# Designing a nanobody against ribosomal protein uL22

The target was the bacterial large ribosomal subunit protein uL22.

Target sequence: MQVQAVTKYTGISAQKARLVVDEVRGKRAQDALVQLQFMPQAAAKVVAKTIKSALANATENYGLEAEDMYIAKIVADEAPRRRWRRFGARGRFKPWIRRSSHITVVLEERVAGES

Starting nanobody, numbered sequentially along the chain: EVQLLESGGGLVQAGDSLRLSCAASGRTFSVNMMGWFRQAPGKEREFVAAIYLSLGFTYYADSVKGRFTISRDNAKNTVYLQMNSLKPEDTAIYYCAADLELSTSGYRDPNKYDYWGQGTQVTVSS

A model of the two together, with the target as the first chain:
Amino acid sequence: MQVQAVTKYTGISAQKARLVVDEVRGKRAQDALVQLQFMPQAAAKVVAKTIKSALANATENYGLEAEDMYIAKIVADEAPRRRWRRFGARGRFKPWIRRSSHITVVLEERVAGES
Amino acid sequence: EVQLLESGGGLVQAGDSLRLSCAASGRTFSVNMMGWFRQAPGKEREFVAAIYLSLGFTYYADSVKGRFTISRDNAKNTVYLQMNSLKPEDTAIYYCAADLELSTSGYRDPNKYDYWGQGTQVTVSS
């Protein structure tokens, strides 16, 4: 059983987010949340928020046990950029474009006795 | 040091509800986990419920899931155990326990908790 959550437009570049994402991939969701509390990176809060959302979906919508949920997939993808300024129309195209990302967390329930 | 004081025990009938309190004092800012254990006569102390305080994770023994709820007071260092639909087999001395370093594993093992209260008796008659 897999349950997911997505946080879009995190305000954190995909490259920076991946540093945090890679540290928690494959871990039990609650263990990951504990680890994220002690990580100084800004992305840690966003990753934690996304994991919490997926846990809430699992417990509230499907009655699953939060302590049995594992991070089956977690990725940070570069978010689309919006470009409304005409390139080349004038010399002042210097937008403050902040790179952003979408973070996807997929949790799955771990089957007892799995080796 | 951390000191724990349970209250709220008593004699009730099957199907009734009871709310236990555990007040923590001392170096309470360092407590990671608080839990409830119980011990019936002639039995080993068994896990009932726990709460990981900083993140609010709650854990329950299978025998009490759906009937008991552990919670905390946001303004005080107090943890509650709301016990609904009580059964005679819930009769026991209920102990509050706390630990400064327990994480999301090991919370079911009474030997992992450094601090214990004196216990409060809960008796459920049929």

All structures and outcomes here came from computational prediction, and none was confirmed by experiment.

## CDR3 beside the target's D31 and E67

The first variant, T104I/Y107K, improved predicted binding. In the nanobody's CDR3 loop, T104 had hydrogen-bonded to the target's R28 and D31. Isoleucine gave up those bonds and rested against target Q30 and D31. Lysine at 107 replaced tyrosine's hydrogen bond to target E67 with a salt bridge, and the binder's L102 gained contact with target F38. Pairing opposite charges plausibly helped, although neither mutation was tested alone. This variant became the working design.

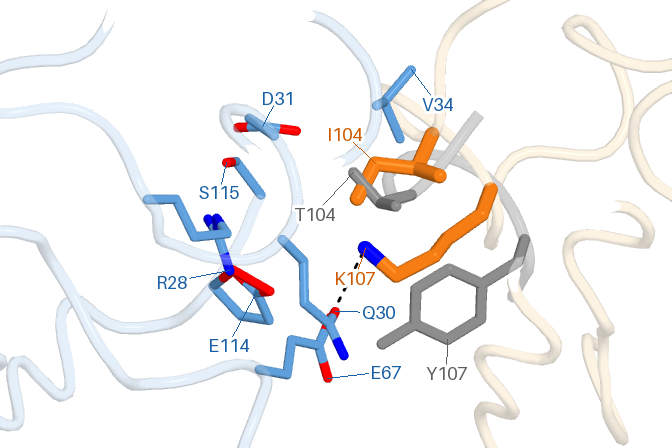
T104I/Y107K near target R28, Q30, D31 and E67, with old side chains in gray, new ones in orange and target residues in blue. Only one of the repeated predictions is pictured each time, with dashes for its possible hydrogen bonds; only those that persist from model to model count as bonds in the text.

## Along the helix from Q30 to F38

F57W/L102R strengthened modelled binding and was carried forward. In CDR2, F57 had lain against target Q30 and L33, and the larger tryptophan also reached V34. Arginine at 102 kept leucine's contact with target F38, as a long side chain with a flat tip can do against an aromatic ring. The gain came even though binder L55 lost touch with target L33 and V34, and framework K65 lost its salt bridge to target E65.

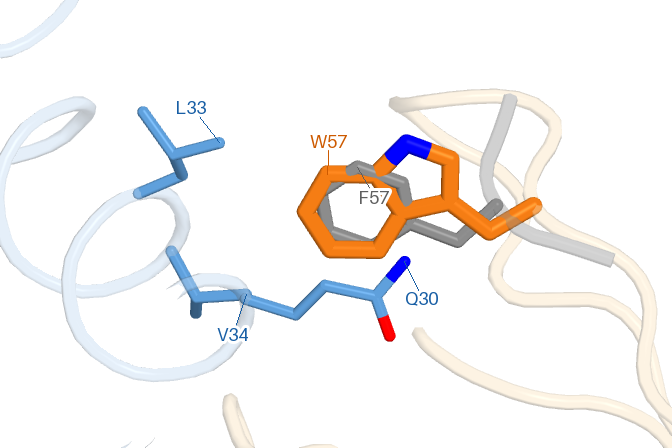
F57W beside target Q30, L33 and V34.

Predicted binding after Y59D/S103E/K107H fell sharply. The binder's Y59 had hydrogen-bonded to target Q30 and leaned on E67, the salt-bridge partner of K107, while S103 had grazed target D31 and V34. The variant could not be placed reliably, so its contacts were unknown. Adding acids near the target's D31 and E67 while removing a positive charge may have caused repulsion.

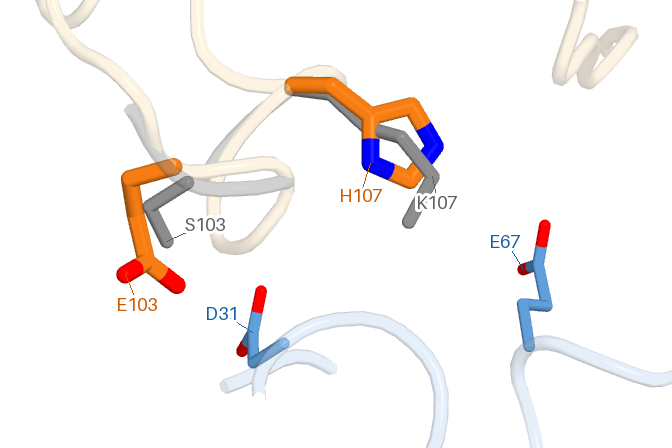
S103E and K107H laid onto the earlier design's pose, near target D31 and E67.

The S54T/R102I/K107Y variant, set against the working design, was a far weaker binder in the prediction. Beforehand, S54 had just brushed target Q37, R102 had met target F38, and K107 had paired with target E67. No dependable arrangement emerged afterward. Losing that salt bridge was one possible cause, but it could not be separated from the other changes.

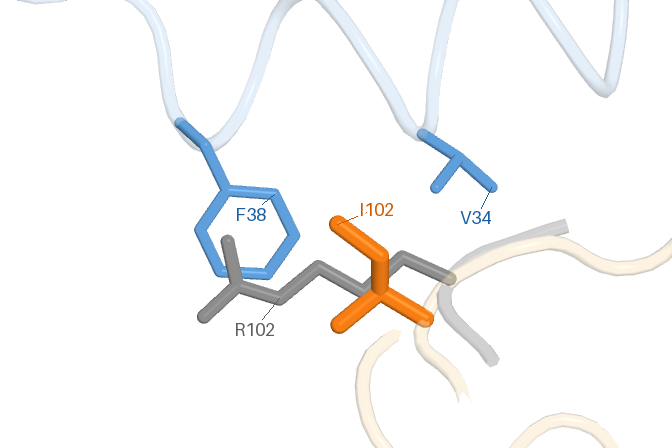
R102I beside target V34 and F38.

With L55Q/W57N/S105Y, the nanobody was expected to hold the target much less firmly, and its position became uncertain. L55 had rested on target Q37, W57 had covered target Q30, L33 and V34, and S105 had hydrogen-bonded to target D31. Polar amides probably made poor partners for the greasy part of this helix, and tyrosine may have been too bulky for the serine's place.

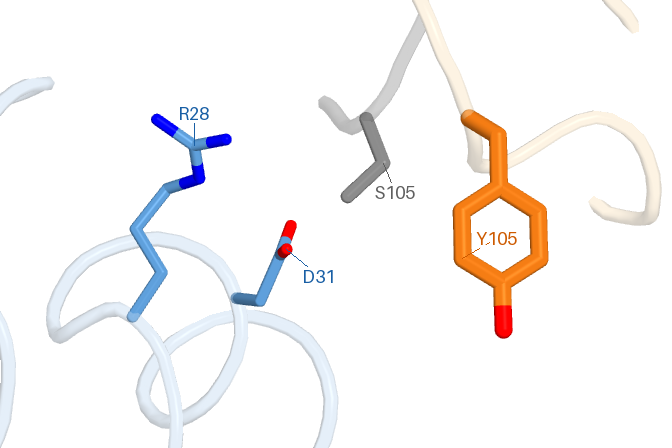
S105Y overlaid on the earlier design's pose, with target R28 and D31.

## The CDR2 tyrosines

Next came Y52H/Y59L, which greatly worsened predicted binding and left no trustworthy model of the complex. Y52 had sat against target V34, and Y59 against target Q30 and E67. Histidine offers a smaller, more polar ring, and leucine cannot reproduce tyrosine's hydrogen bond to Q30, so either could have loosened the fit.

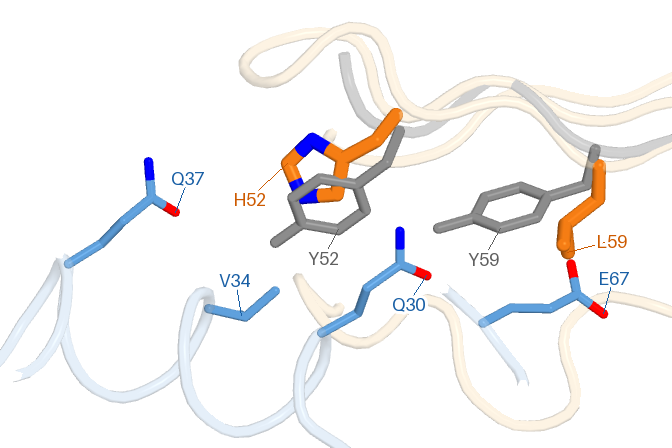
Y52H/Y59L placed on the earlier design's pose, near target Q30, V34, Q37 and E67.

Y52F/L55N/S105A also weakened computed binding severely, with no clear docking position. Phenylalanine retained the ring that had met target V34, but asparagine made the residue facing target Q37 polar, and alanine removed the hydroxyl at a position that had bonded to target D31. Several modest losses may have added up.

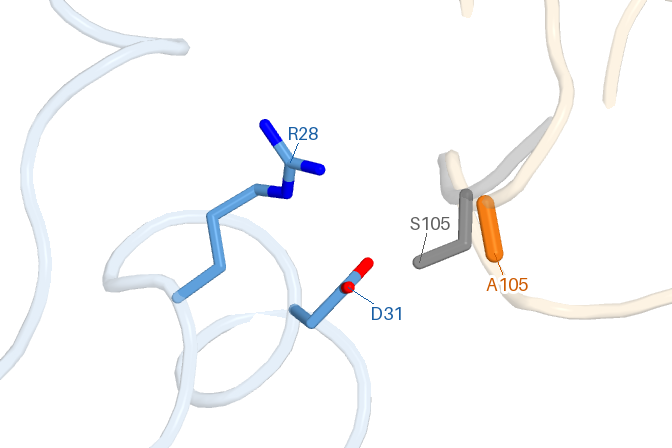
S105A superimposed on the earlier design's pose, beside target R28 and D31.

## Around G106 in CDR3

Modelled binding after G106M/K107G was much reduced, and the nanobody sat differently on the target. G106 had made no consistent contact, whereas methionine lay against target V34 and Q37. Both M106 and G107 formed backbone hydrogen bonds to target Q37, but the lysine's salt bridge to target E67 was gone. The new contacts apparently did not make up for abandoning the earlier arrangement.

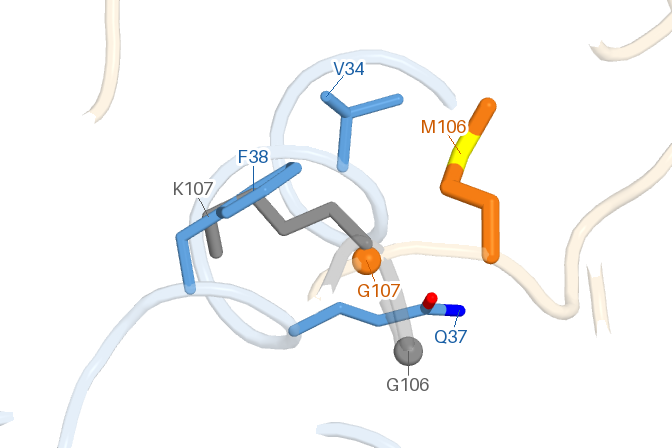
G106M/K107G near target V34, Q37 and F38, with the old binder laid onto the new pose.

Compared with the working design, Y52N/I104V/G106N was predicted to be a far poorer binder, and its placement was unresolved. Asparagine removed the ring facing target V34. Valine shortened I104, which in the working design touched target R28 and Q30 and made a backbone hydrogen bond to D31. Replacing G106 may also have strained the loop, since glycine allows backbone shapes that most residues resist.

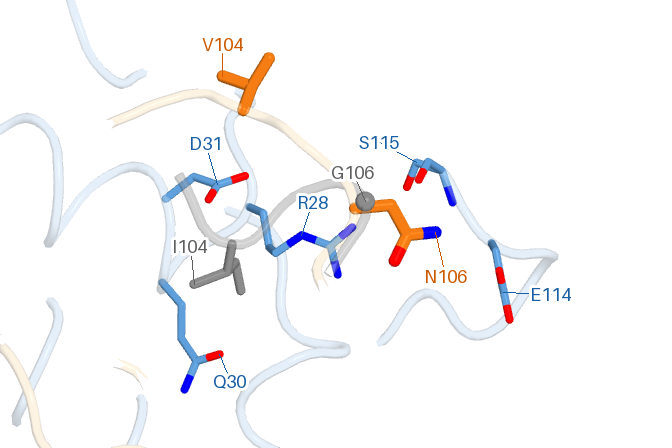
I104V and G106N laid onto the earlier design's pose, near target R28, Q30 and D31.

## Both loops against the target's R28 to F38

With W57F/R102I/I104T, the modelled hold on the target was much weaker. F57 kept target Q30 and L33 but lost V34, I102 still met target F38, and T104 hydrogen-bonded to target R28 and D31. Binder L55 regained target L33 and V34, and binder K65 paired again with target E65. These contacts did not explain so large a drop.

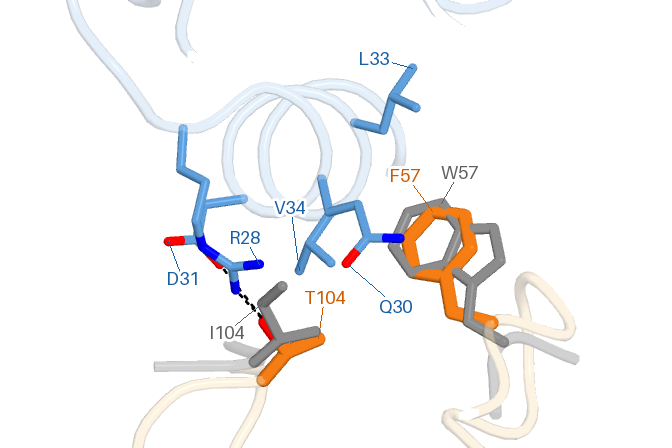
W57F and I104T with target R28, Q30, D31, L33 and V34.

Then came Y59I/S103D/I104F, which cut predicted binding steeply and gave no reliable geometry. Isoleucine could not supply Y59's hydrogen bond to target Q30. Aspartate put a negative charge where S103 had skimmed the acidic target D31, and phenylalanine may have crowded the space that I104 had filled beside target R28 and Q30.

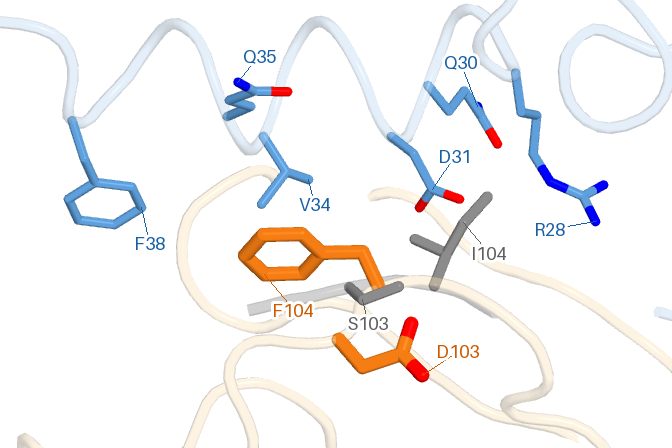
S103D and I104F overlaid on the earlier design's pose, near target R28, Q30, D31 and V34.

Y52H/W57F/I104T substantially weakened expected binding. Histidine still touched target V34, as tyrosine had. F57 again gave up that valine, T104 traded packing for hydrogen bonds to target R28 and D31, and binder L55 recovered target L33 and V34. Histidine may have covered the valine less well, though the contacts alone gave no clear reason for the loss.

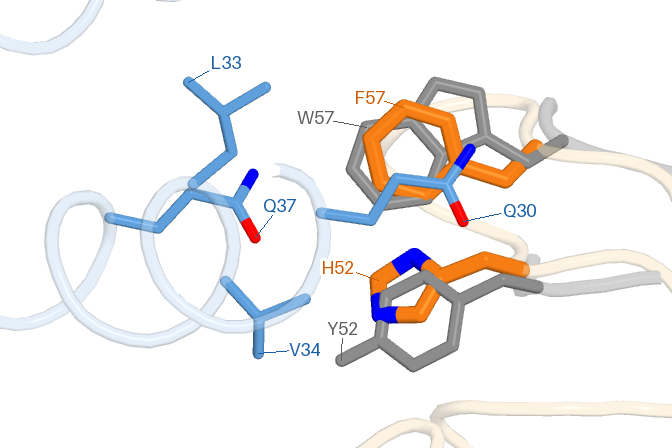
Y52H and W57F beside target Q30, L33, V34 and Q37.

After Y52H/R102Y/S103T, computed binding was far lower, and the working design again stayed as it was. The original residues had faced target V34 and F38, with a glancing contact to D31, but their replacements could not be located with confidence. Tyrosine might seem a natural partner for target F38, yet no benefit showed in this combination.

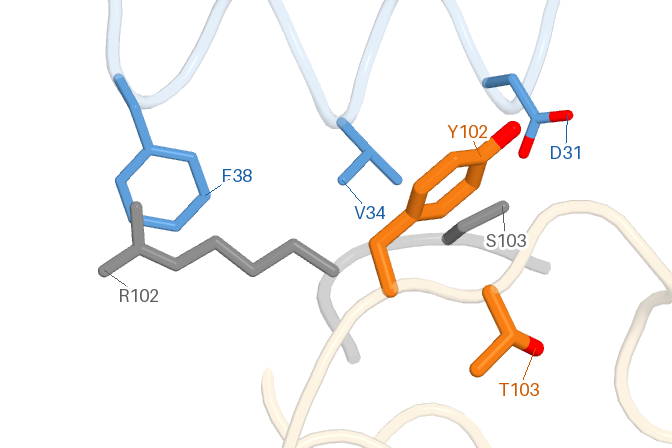
R102Y and S103T placed on the earlier design's pose, with target D31, V34 and F38.

The S54T/W57F/I104T variant was a stronger predicted binder than the working design and replaced it. Where S54 had only brushed target Q37, threonine formed a hydrogen bond. F57 lay on target Q30 and L33, T104 bonded to target R28 and D31, and the binder's L55 and K65 regained their earlier contacts.

The same W57F/I104T pair had fared badly alongside either R102I or Y52H. That contrast suggested that S54T helped, that those other mutations hurt, or both.

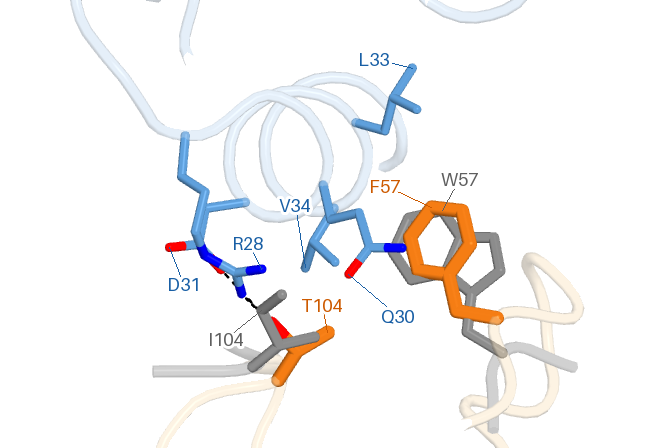
W57F and I104T among target R28, Q30, D31, L33 and V34.

With T54S/R102P/T104I, the nanobody was predicted to hold the target more firmly still, and these mutations were kept. Serine preserved the hydrogen bond to target Q37, so that bond did not require threonine. I104 exchanged hydrogen bonds for packing against target Q30 and D31. Proline took over arginine's contact with target F38, where its compact nonpolar ring may have suited the aromatic surface while stiffening CDR3.

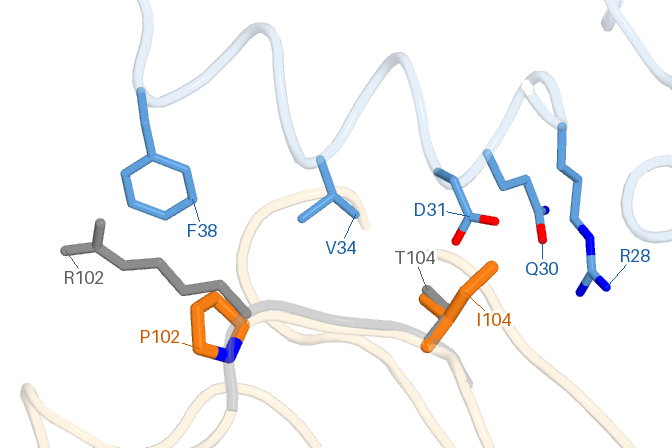
R102P and T104I near target R28, Q30, D31, V34 and F38.

## The whole interface

That last variant was the best design overall: EVQLLESGGGLVQAGDSLRLSCAASGRTFSVNMMGWFRQAPGKEREFVAAIYLSLGFTYYADSVKGRFTISRDNAKNTVYLQMNSLKPEDTAIYYCAADLEPSISGKRDPNKYDYWGQGTQVTVSS

It differed from the start by L102P/T104I/Y107K and had far better predicted binding, with moderate confidence in the modelled interface. Only position 102 separated it from the first variant, so the intervening gains pointed to proline being preferable to leucine in that setting.

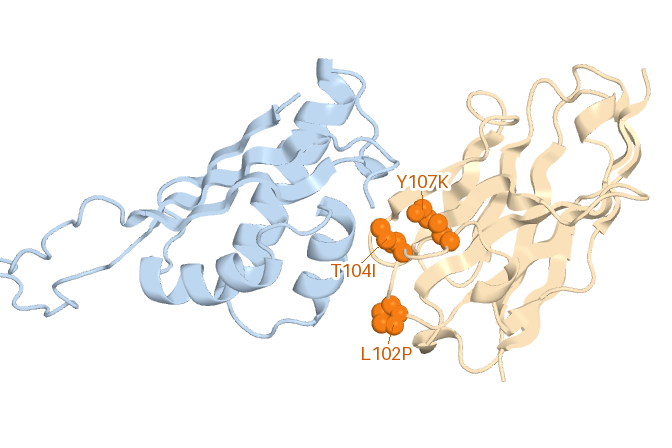
The final complex, with the target in pale blue, the binder in pale orange and side chains that differ from the start as orange spheres.

The predictions favored covering the target's Q30 to F38 helix with aromatic and nonpolar side chains. In CDR2, that meant Y52 on target V34, L55 across target L33, V34 and Q37, F57 on target Q30 and L33, and Y59 between target Q30 and E67. A small hydroxyl residue at binder position 54 supplied a hydrogen bond to target Q37.

In CDR3, they favored proline at 102 against target F38, a beta-branched residue at 104 near target D31, and the positive K107 and R108 opposite target E67. K107 was tolerated despite lying near the target's positive R28, and R108 was never varied.

The changes to avoid were less certain, because each came with others. Predicted binding fell in every variant that replaced binder Y52, Y59 or K107, made L55 polar, put isoleucine at 102, placed an acid at 103, or altered the small S105 and G106.